# Substitutions in a minibinder directed at a DUF2442 protein

The target is a bacterial protein containing a DUF2442 domain. Its binding site combines a hydrophobic patch, an accessible stretch of backbone and several acidic side chains.

Target sequence: MTPSAPWRVTDVQPLPDYRLKVRFRDKTEGIVDLSRLVTGEGAGVFAALRDPALFAQVRVECGAVTWPGGLDLAPDAMHEVIRQRGEWVPD

Starting minibinder, 69 residues: GIEIKVYPLDEYGEYFFVEIYKDGKLILEAEAYEPNSEDSKRLRRFFKKYGLGNLIMRTMLRRALELFN

Predicted complex (target, then binder):
């Protein structure tokens, strides 16, 4: 049985080295590795997460991984990759 | 330069019509919402080069407007 909006995030835990452990409404779990996104030339708004104090403040808001200051990650794209591969490494 | 126009299509702020112009010429228009629609994917690919493509759509569009004014 697939719940309504299975890609909503229900739990997030910060891990070392720009990683997150995430769990979705459909019980899918996996790793998000943000190291390339945060440290790369195309980091943009995600460069703020180079501050470990900010990174550690990750939480779930409205079904999505969110940080203070209005920074978030699209849960549908994350869920799609994690369901298939167990790990999402955006760049 | 790049100009972006965002038109809300619903009262809850979850559905948008987006126009992107380059040097006065319309280069992309899309109906954007949170699911993995083809229009949403086109917008994410466009904004990936500005570091915005991994954000929730509403956040992405807000930040894009701030970036390009």
């Amino acid at each position: 049985m697939t719940p309504s909006a299975p890609w909503r995030v229900t739990d997030v835990q910060p891990l070392p080295d720009y990683r997150l452990k995430v769990r979705f409404r459909d019980k899918t779990e996996g790793i998000v590795d943000l190291s390339r996104l945060v440290t790369g030339e195309g980091a943009g708004v995600f460069a703020a997460l180079r501050d470990p104090a900010l990174f550690a403040q990750v939480r779930v808001e409205c079904g999505a991984v969110t940080w203070p200051g209005g920074l978030d990650l699209a849960p549908d794209a994350m869920h799609e990759v994690i369901r298939q591969r167990g790990e999402w490494v955006p760049d | 330069g790049i100009e972006i126009k965002v038109y809300p299509l619903d009262e809850y702020g979850e559905y948008f019509f987006v126009e992107i112009y380059k040097d006065g010429k319309l280069i992309l228009e899309a109906e954007a919402y949170e699911p993995n629609s083809e229009d949403s994917k086109r917008l994410r690919r466009f904004f990936k080069k500005y570091g915005l493509g991994n954000l929730i759509m509403r956040t992405m569009l807000r930040r894009a407007l701030e970036l390009f004014n």

Initially, binder Leu52, Asn54 and Leu55 cover the patch formed by target Val45, Phe46 and Trp88. Binder Ile56 and Thr59 meet target Asp72, while binder Asn36 reaches target Glu80. All structures and changes in binding described here are predictions rather than measurements. Each variant is compared with the parent sequence, the best design up to that point.

## Gly51→Tyr and Leu55→Tyr

This pair is predicted to diminish binding greatly, and the variant cannot be placed reliably on the target. In the parent sequence, Gly51 skims target residues Gly42 to Phe46, and Leu55 rests against target Val45 and Phe46. There may be too little room for the aromatic rings, although their individual effects are unresolved.

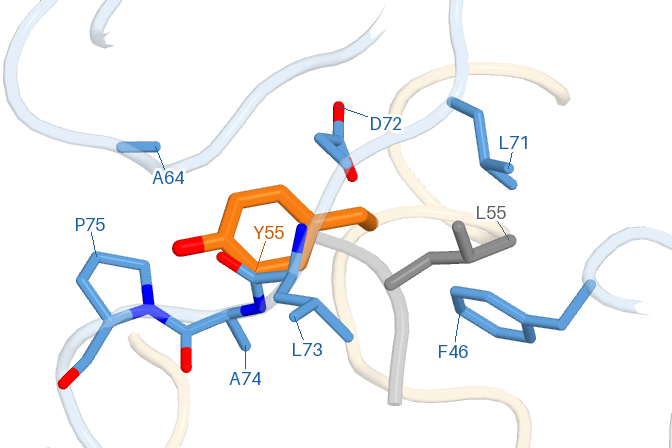
Leu55→Tyr overlaid on the parent pose, with the old side chain gray, the new one orange and target residues, including Phe46 and Leu71, blue. These views use one predicted model apiece and draw its polar contacts as dashes; some don't hold up in repeat predictions, and the text doesn't count them.

## Arg63→Ile

Predicted affinity is essentially unchanged, and the parent sequence stays. Isoleucine preserves arginine's contact with target Val45 but gives up hydrogen bonds to the backbone of target Gly69 and Gly70, which therefore appear dispensable here. Binder Leu55 also loses its contact with Val45.

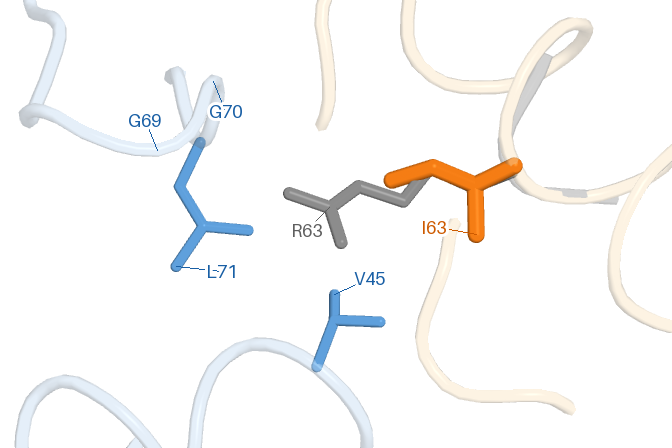
Arg63→Ile beside target Val45, Gly69 and Gly70.

## Pro35→Tyr and Gly51→Tyr

The variant scores far below the parent sequence and yields no dependable bound structure. Both original residues only graze the target, Pro35 at Asp76 and Gly51 around Gly42. Tyr51 recurs from the first variant, which casts suspicion on bulk at this position without isolating it.

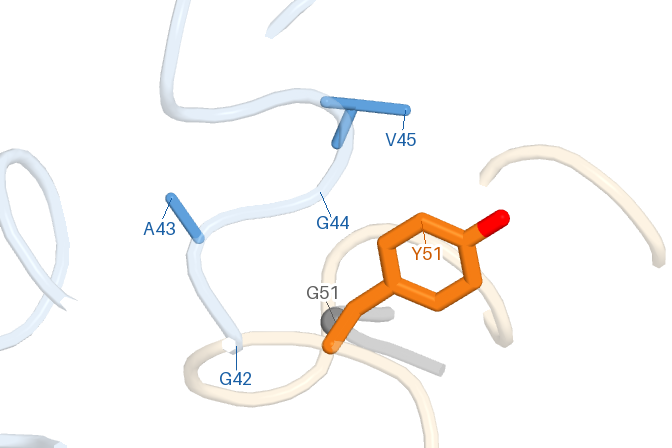
Gly51→Tyr overlaid on the parent pose, near target Gly42 to Val45.

## Thr59→Ala and Arg63→Ile

Predicted affinity decreases sharply, leaving the binding mode uncertain. Alanine lacks the hydroxyl through which Thr59 bonds to target Asp72, and isoleucine cannot reproduce arginine's bonds to the target backbone. Since Arg63→Ile alone is tolerated, the likely cause is the loss of Thr59, or the loss of both polar attachments at once.

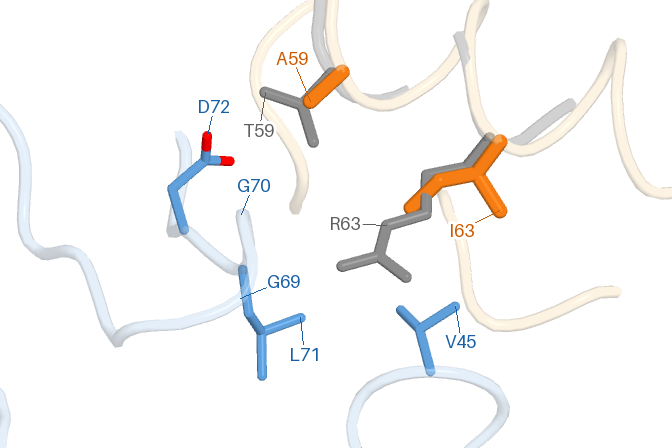
Thr59→Ala and Arg63→Ile overlaid on the parent pose, near target Val45, Gly70 and Asp72.

## Ile56→Ser

Serine is predicted to boost binding and is carried forward. Isoleucine lies against target Ala64 and Asp72, bonding to the latter through the binder backbone. Serine gives up that packing but keeps the bond and adds one from its hydroxyl, plausibly a better partner for a carboxylate. Elsewhere, binder Lys41 gains a salt bridge to target Glu80, and binder Arg63 loses its bond to target Gly70.

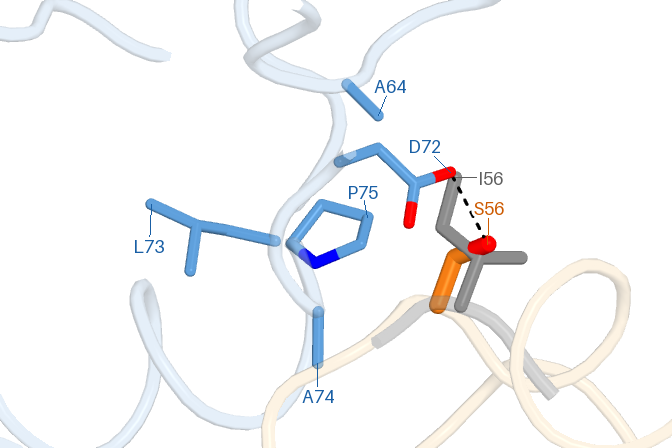
Ile56→Ser beside target Ala64 and Asp72.

## Asn36→His

Histidine underperforms in silico and is not retained. Asn36 sits against target Asp76 and Glu80, hydrogen bonding to the first through its backbone and the second through its side chain. The larger ring hardly reaches either, suggesting a poor fit. The salt bridge from binder Lys41 also disappears, although binder Arg62 gains a bond to the backbone of target Gly70.

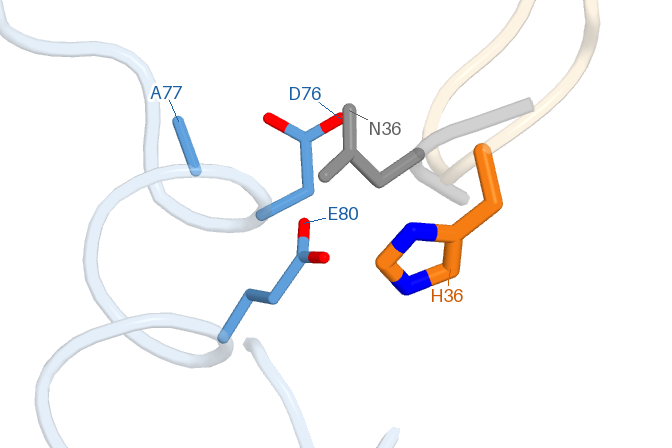
Asn36→His beside target Asp76, Ala77 and Glu80.

## Phe17→Lys and Thr59→Ser

Together these substitutions are predicted to be harmless, but they offer no gain and are not kept. Neither residue at strand position 17 engages the target steadily. Ser59 loses threonine's packing against target Asp72 while keeping the hydrogen bond, supporting the inference that the hydroxyl matters more than the methyl group. Binder Asn54 loses contact with target Trp88.

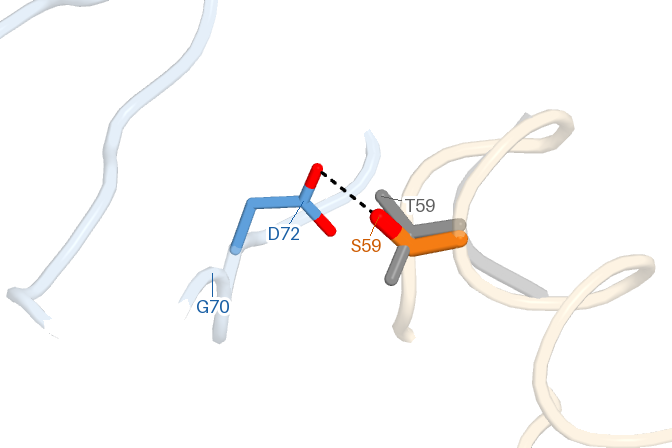
Thr59→Ser beside target Gly70 and Asp72.

## Lys22→Glu

The variant scores about level with the parent sequence, which stands. Neither lysine nor glutamate at this strand position has a lasting target contact, probably explaining why the charge reversal matters so little.

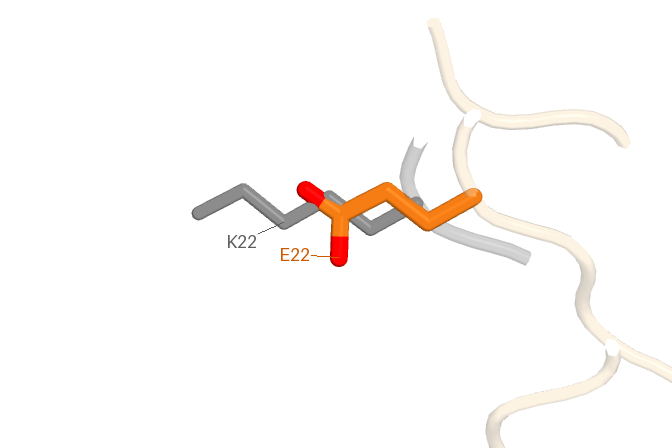
Lys22→Glu, with no target residue near enough to draw.

## Ser40→Val

Predicted affinity increases greatly, and Val40 joins the parent sequence. Serine, in the binder's first helix, has no steady target contact, and valine merely brushes target Asp76, too little to explain the gain. However, binder Asn36 acquires a hydrogen bond to the backbone of target Ala77, so valine may help position the neighbouring loop.

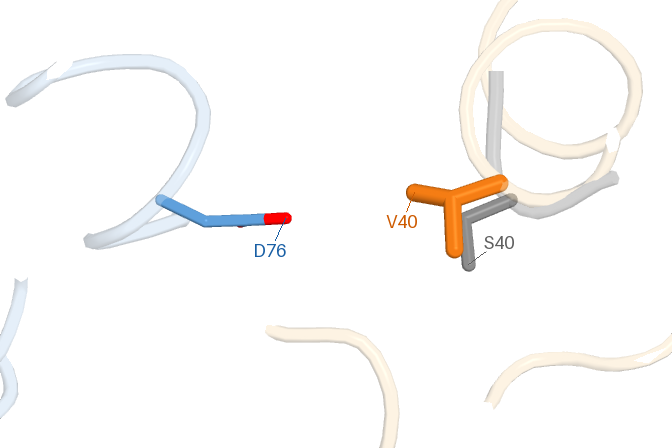
Ser40→Val near target Asp76.

## Asn36→His in the Val40 background

Here histidine is predicted to be very harmful. It contacts and hydrogen bonds to target Glu80, but lacks asparagine's bonds to the backbone of target Asp76 and Ala77. Binder Leu55 also leaves target Val45, while binder Glu14 gains a salt bridge to target Arg8. The penalty may exceed the earlier one because Asn36 now has more to lose.

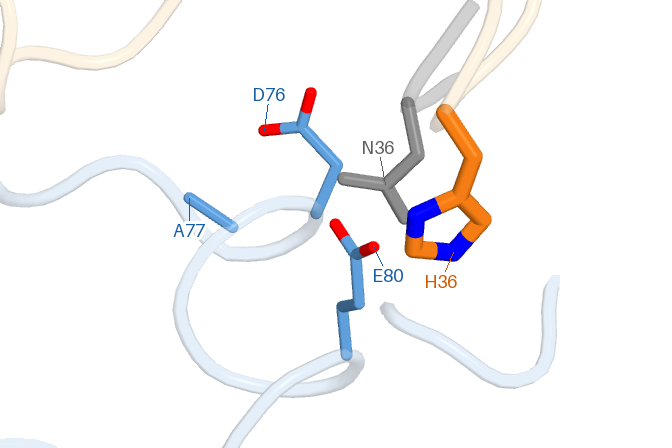
Asn36→His in the Val40 background, beside target Asp76, Ala77 and Glu80.

## Pro35→Ala and Asn54→His

This variant underperforms in silico by a wide margin. Alanine loses proline's packing against target Trp7 and Asp76, and adjacent binder Asn36 loses its bonds to the target backbone and its packing against Glu80. His54 preserves asparagine's contacts with target Leu37, Phe46 and Trp88 and the backbone bond to Ala74, and also reaches Pro90. The contacts point toward position 35, but the two effects are not separated.

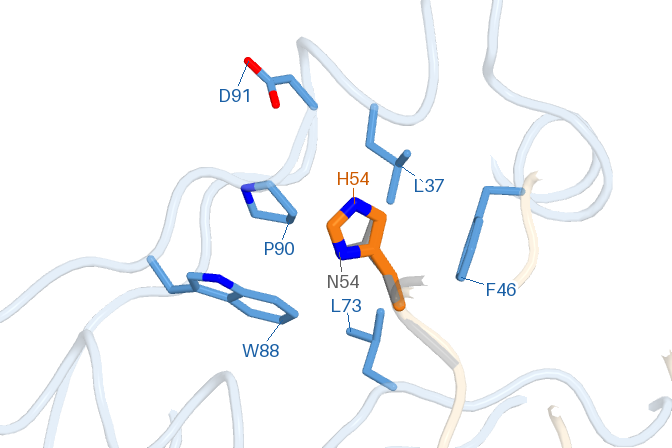
Asn54→His among target Leu37, Phe46, Trp88 and Pro90.

## Asn36→Gly and Leu55→Met

Predicted affinity decreases with this pair. Glycine forfeits the hydrogen bonds to target Asp76 and Ala77 and only grazes Glu80. Methionine keeps leucine's contact with target Phe46 but not Val45. Binder Asn54 loses some packing and Lys41 its salt bridge, although Glu14 pairs with target Arg8. With both regions disturbed, either substitution could be responsible.

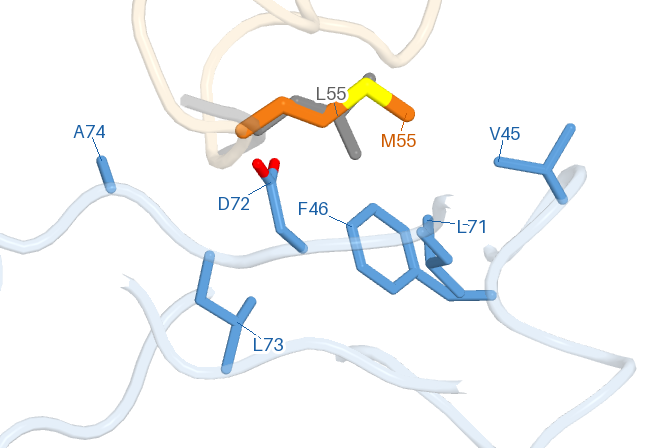
Leu55→Met beside target Val45 and Phe46.

## Tyr33→Lys and Ser56→Thr

The variant outperforms the parent sequence in silico, and both substitutions are carried forward. Threonine keeps serine's hydrogen bonds to target Asp72 and adds packing against it, presumably through its methyl group. Loop position 33 has no steady target contact before or after, but lysine could complement the acidic surface from a distance, so the credit cannot be assigned.

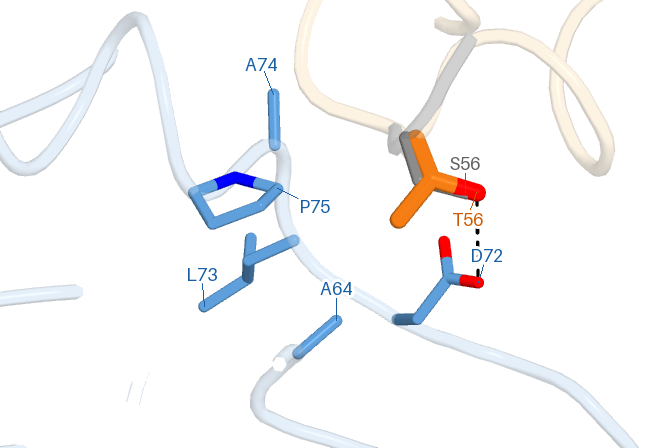
Ser56→Thr beside target Ala64 and Asp72.

## Thr56→Val

Valine is predicted to diminish binding severely, and no reliable complex emerges. It resembles threonine in shape but lacks the hydroxyl that bonds to target Asp72, suggesting that this bond is important. The starting design does dock with nonpolar Ile56, so the requirement may depend on side-chain size or the surrounding sequence.

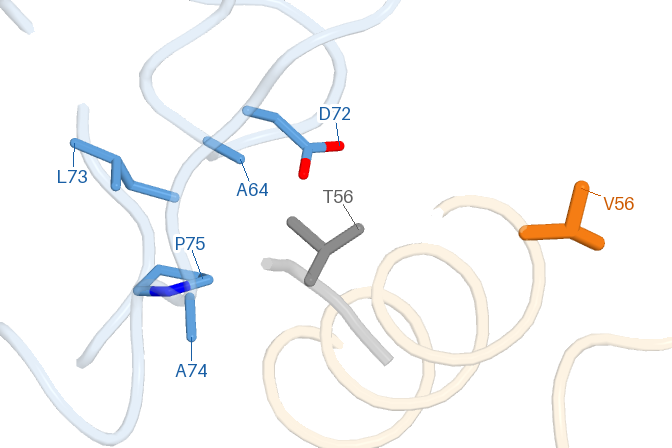
Thr56→Val overlaid on the parent pose, near target Ala64 and Asp72.

## Asn36→Val and Val40→Ala

The pair scores far below the parent sequence. Val36 still touches target Asp76 but makes none of asparagine's hydrogen bonds, and Ala40 loses valine's faint contact with the same residue. Binder Asn54 parts from target Trp88, while binder Glu14 gains the bridge to target Arg8. Either substitution might unsettle the loop's fit against the target helix.

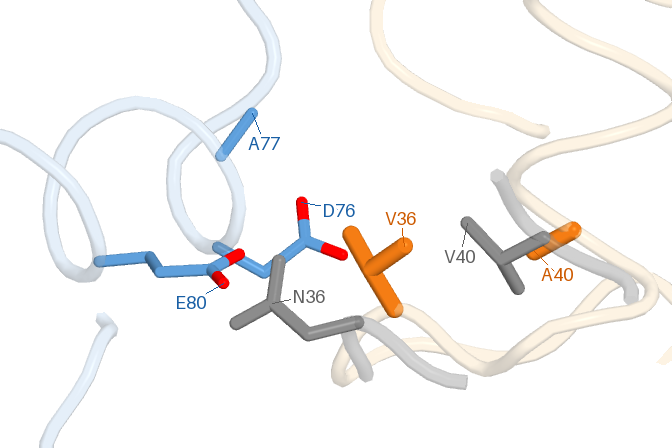
Asn36→Val and Val40→Ala near target Asp76, Ala77 and Glu80.

## Pro35→Ile

Isoleucine is predicted to be strongly harmful. It retains proline's contact with target Trp7 but not Asp76, and binder Asn36 again loses its bonds to the target backbone and its packing against Glu80. Proline's constrained ring probably holds the loop in the shape its neighbour needs.

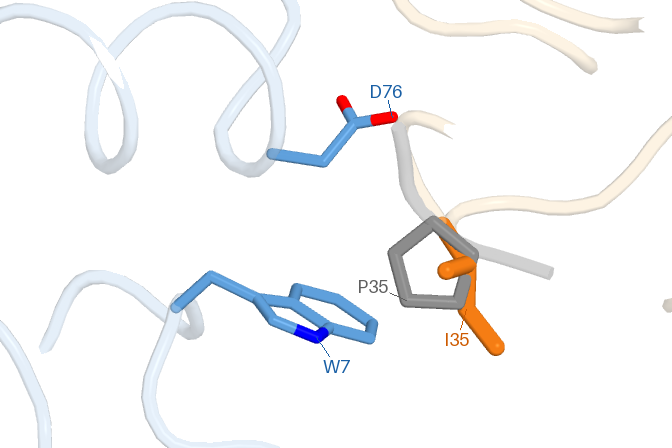
Pro35→Ile beside target Trp7 and Asp76.

## The resulting design and the target's preferences

The best design carries Tyr33→Lys, Ser40→Val and Ile56→Thr. Its interface is modelled with confidence, and its predicted affinity is far above that of the starting design.

Final sequence: GIEIKVYPLDEYGEYFFVEIYKDGKLILEAEAKEPNSEDVKRLRRFFKKYGLGNLTMRTMLRRALELFN

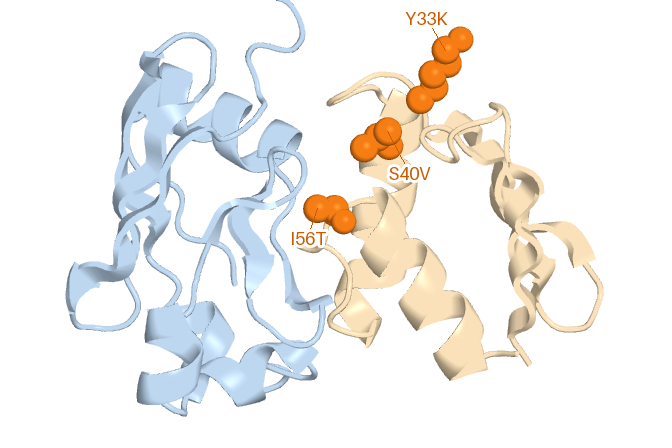
The final complex, with the target pale blue, the binder pale orange and side chains that differ from the start as orange spheres.

The predictions favor small hydroxyl-bearing side chains facing target Asp72: threonine or serine at binder positions 56 and 59. At the target helix bearing Asp76 and Ala77, they favor rigid Pro35 and the compact amide of Asn36, with Val40 nearby. Binder Asn54 pairs with the backbone of target Ala74 and, with Leu55, covers the hydrophobic patch. Binder Lys41, Arg44 and Lys48 form modelled salt bridges to target Glu80, Asp76 and Asp91, respectively, although none is tested by substitution.

Binder positions 17, 22 and 63 appear tolerant of the changes tried. The predictions disfavor replacing Pro35 or Asn36 and removing the hydroxyl at position 56. On the weaker evidence of paired substitutions, they also disfavor alanine at position 59 and tyrosine at positions 51 and 55.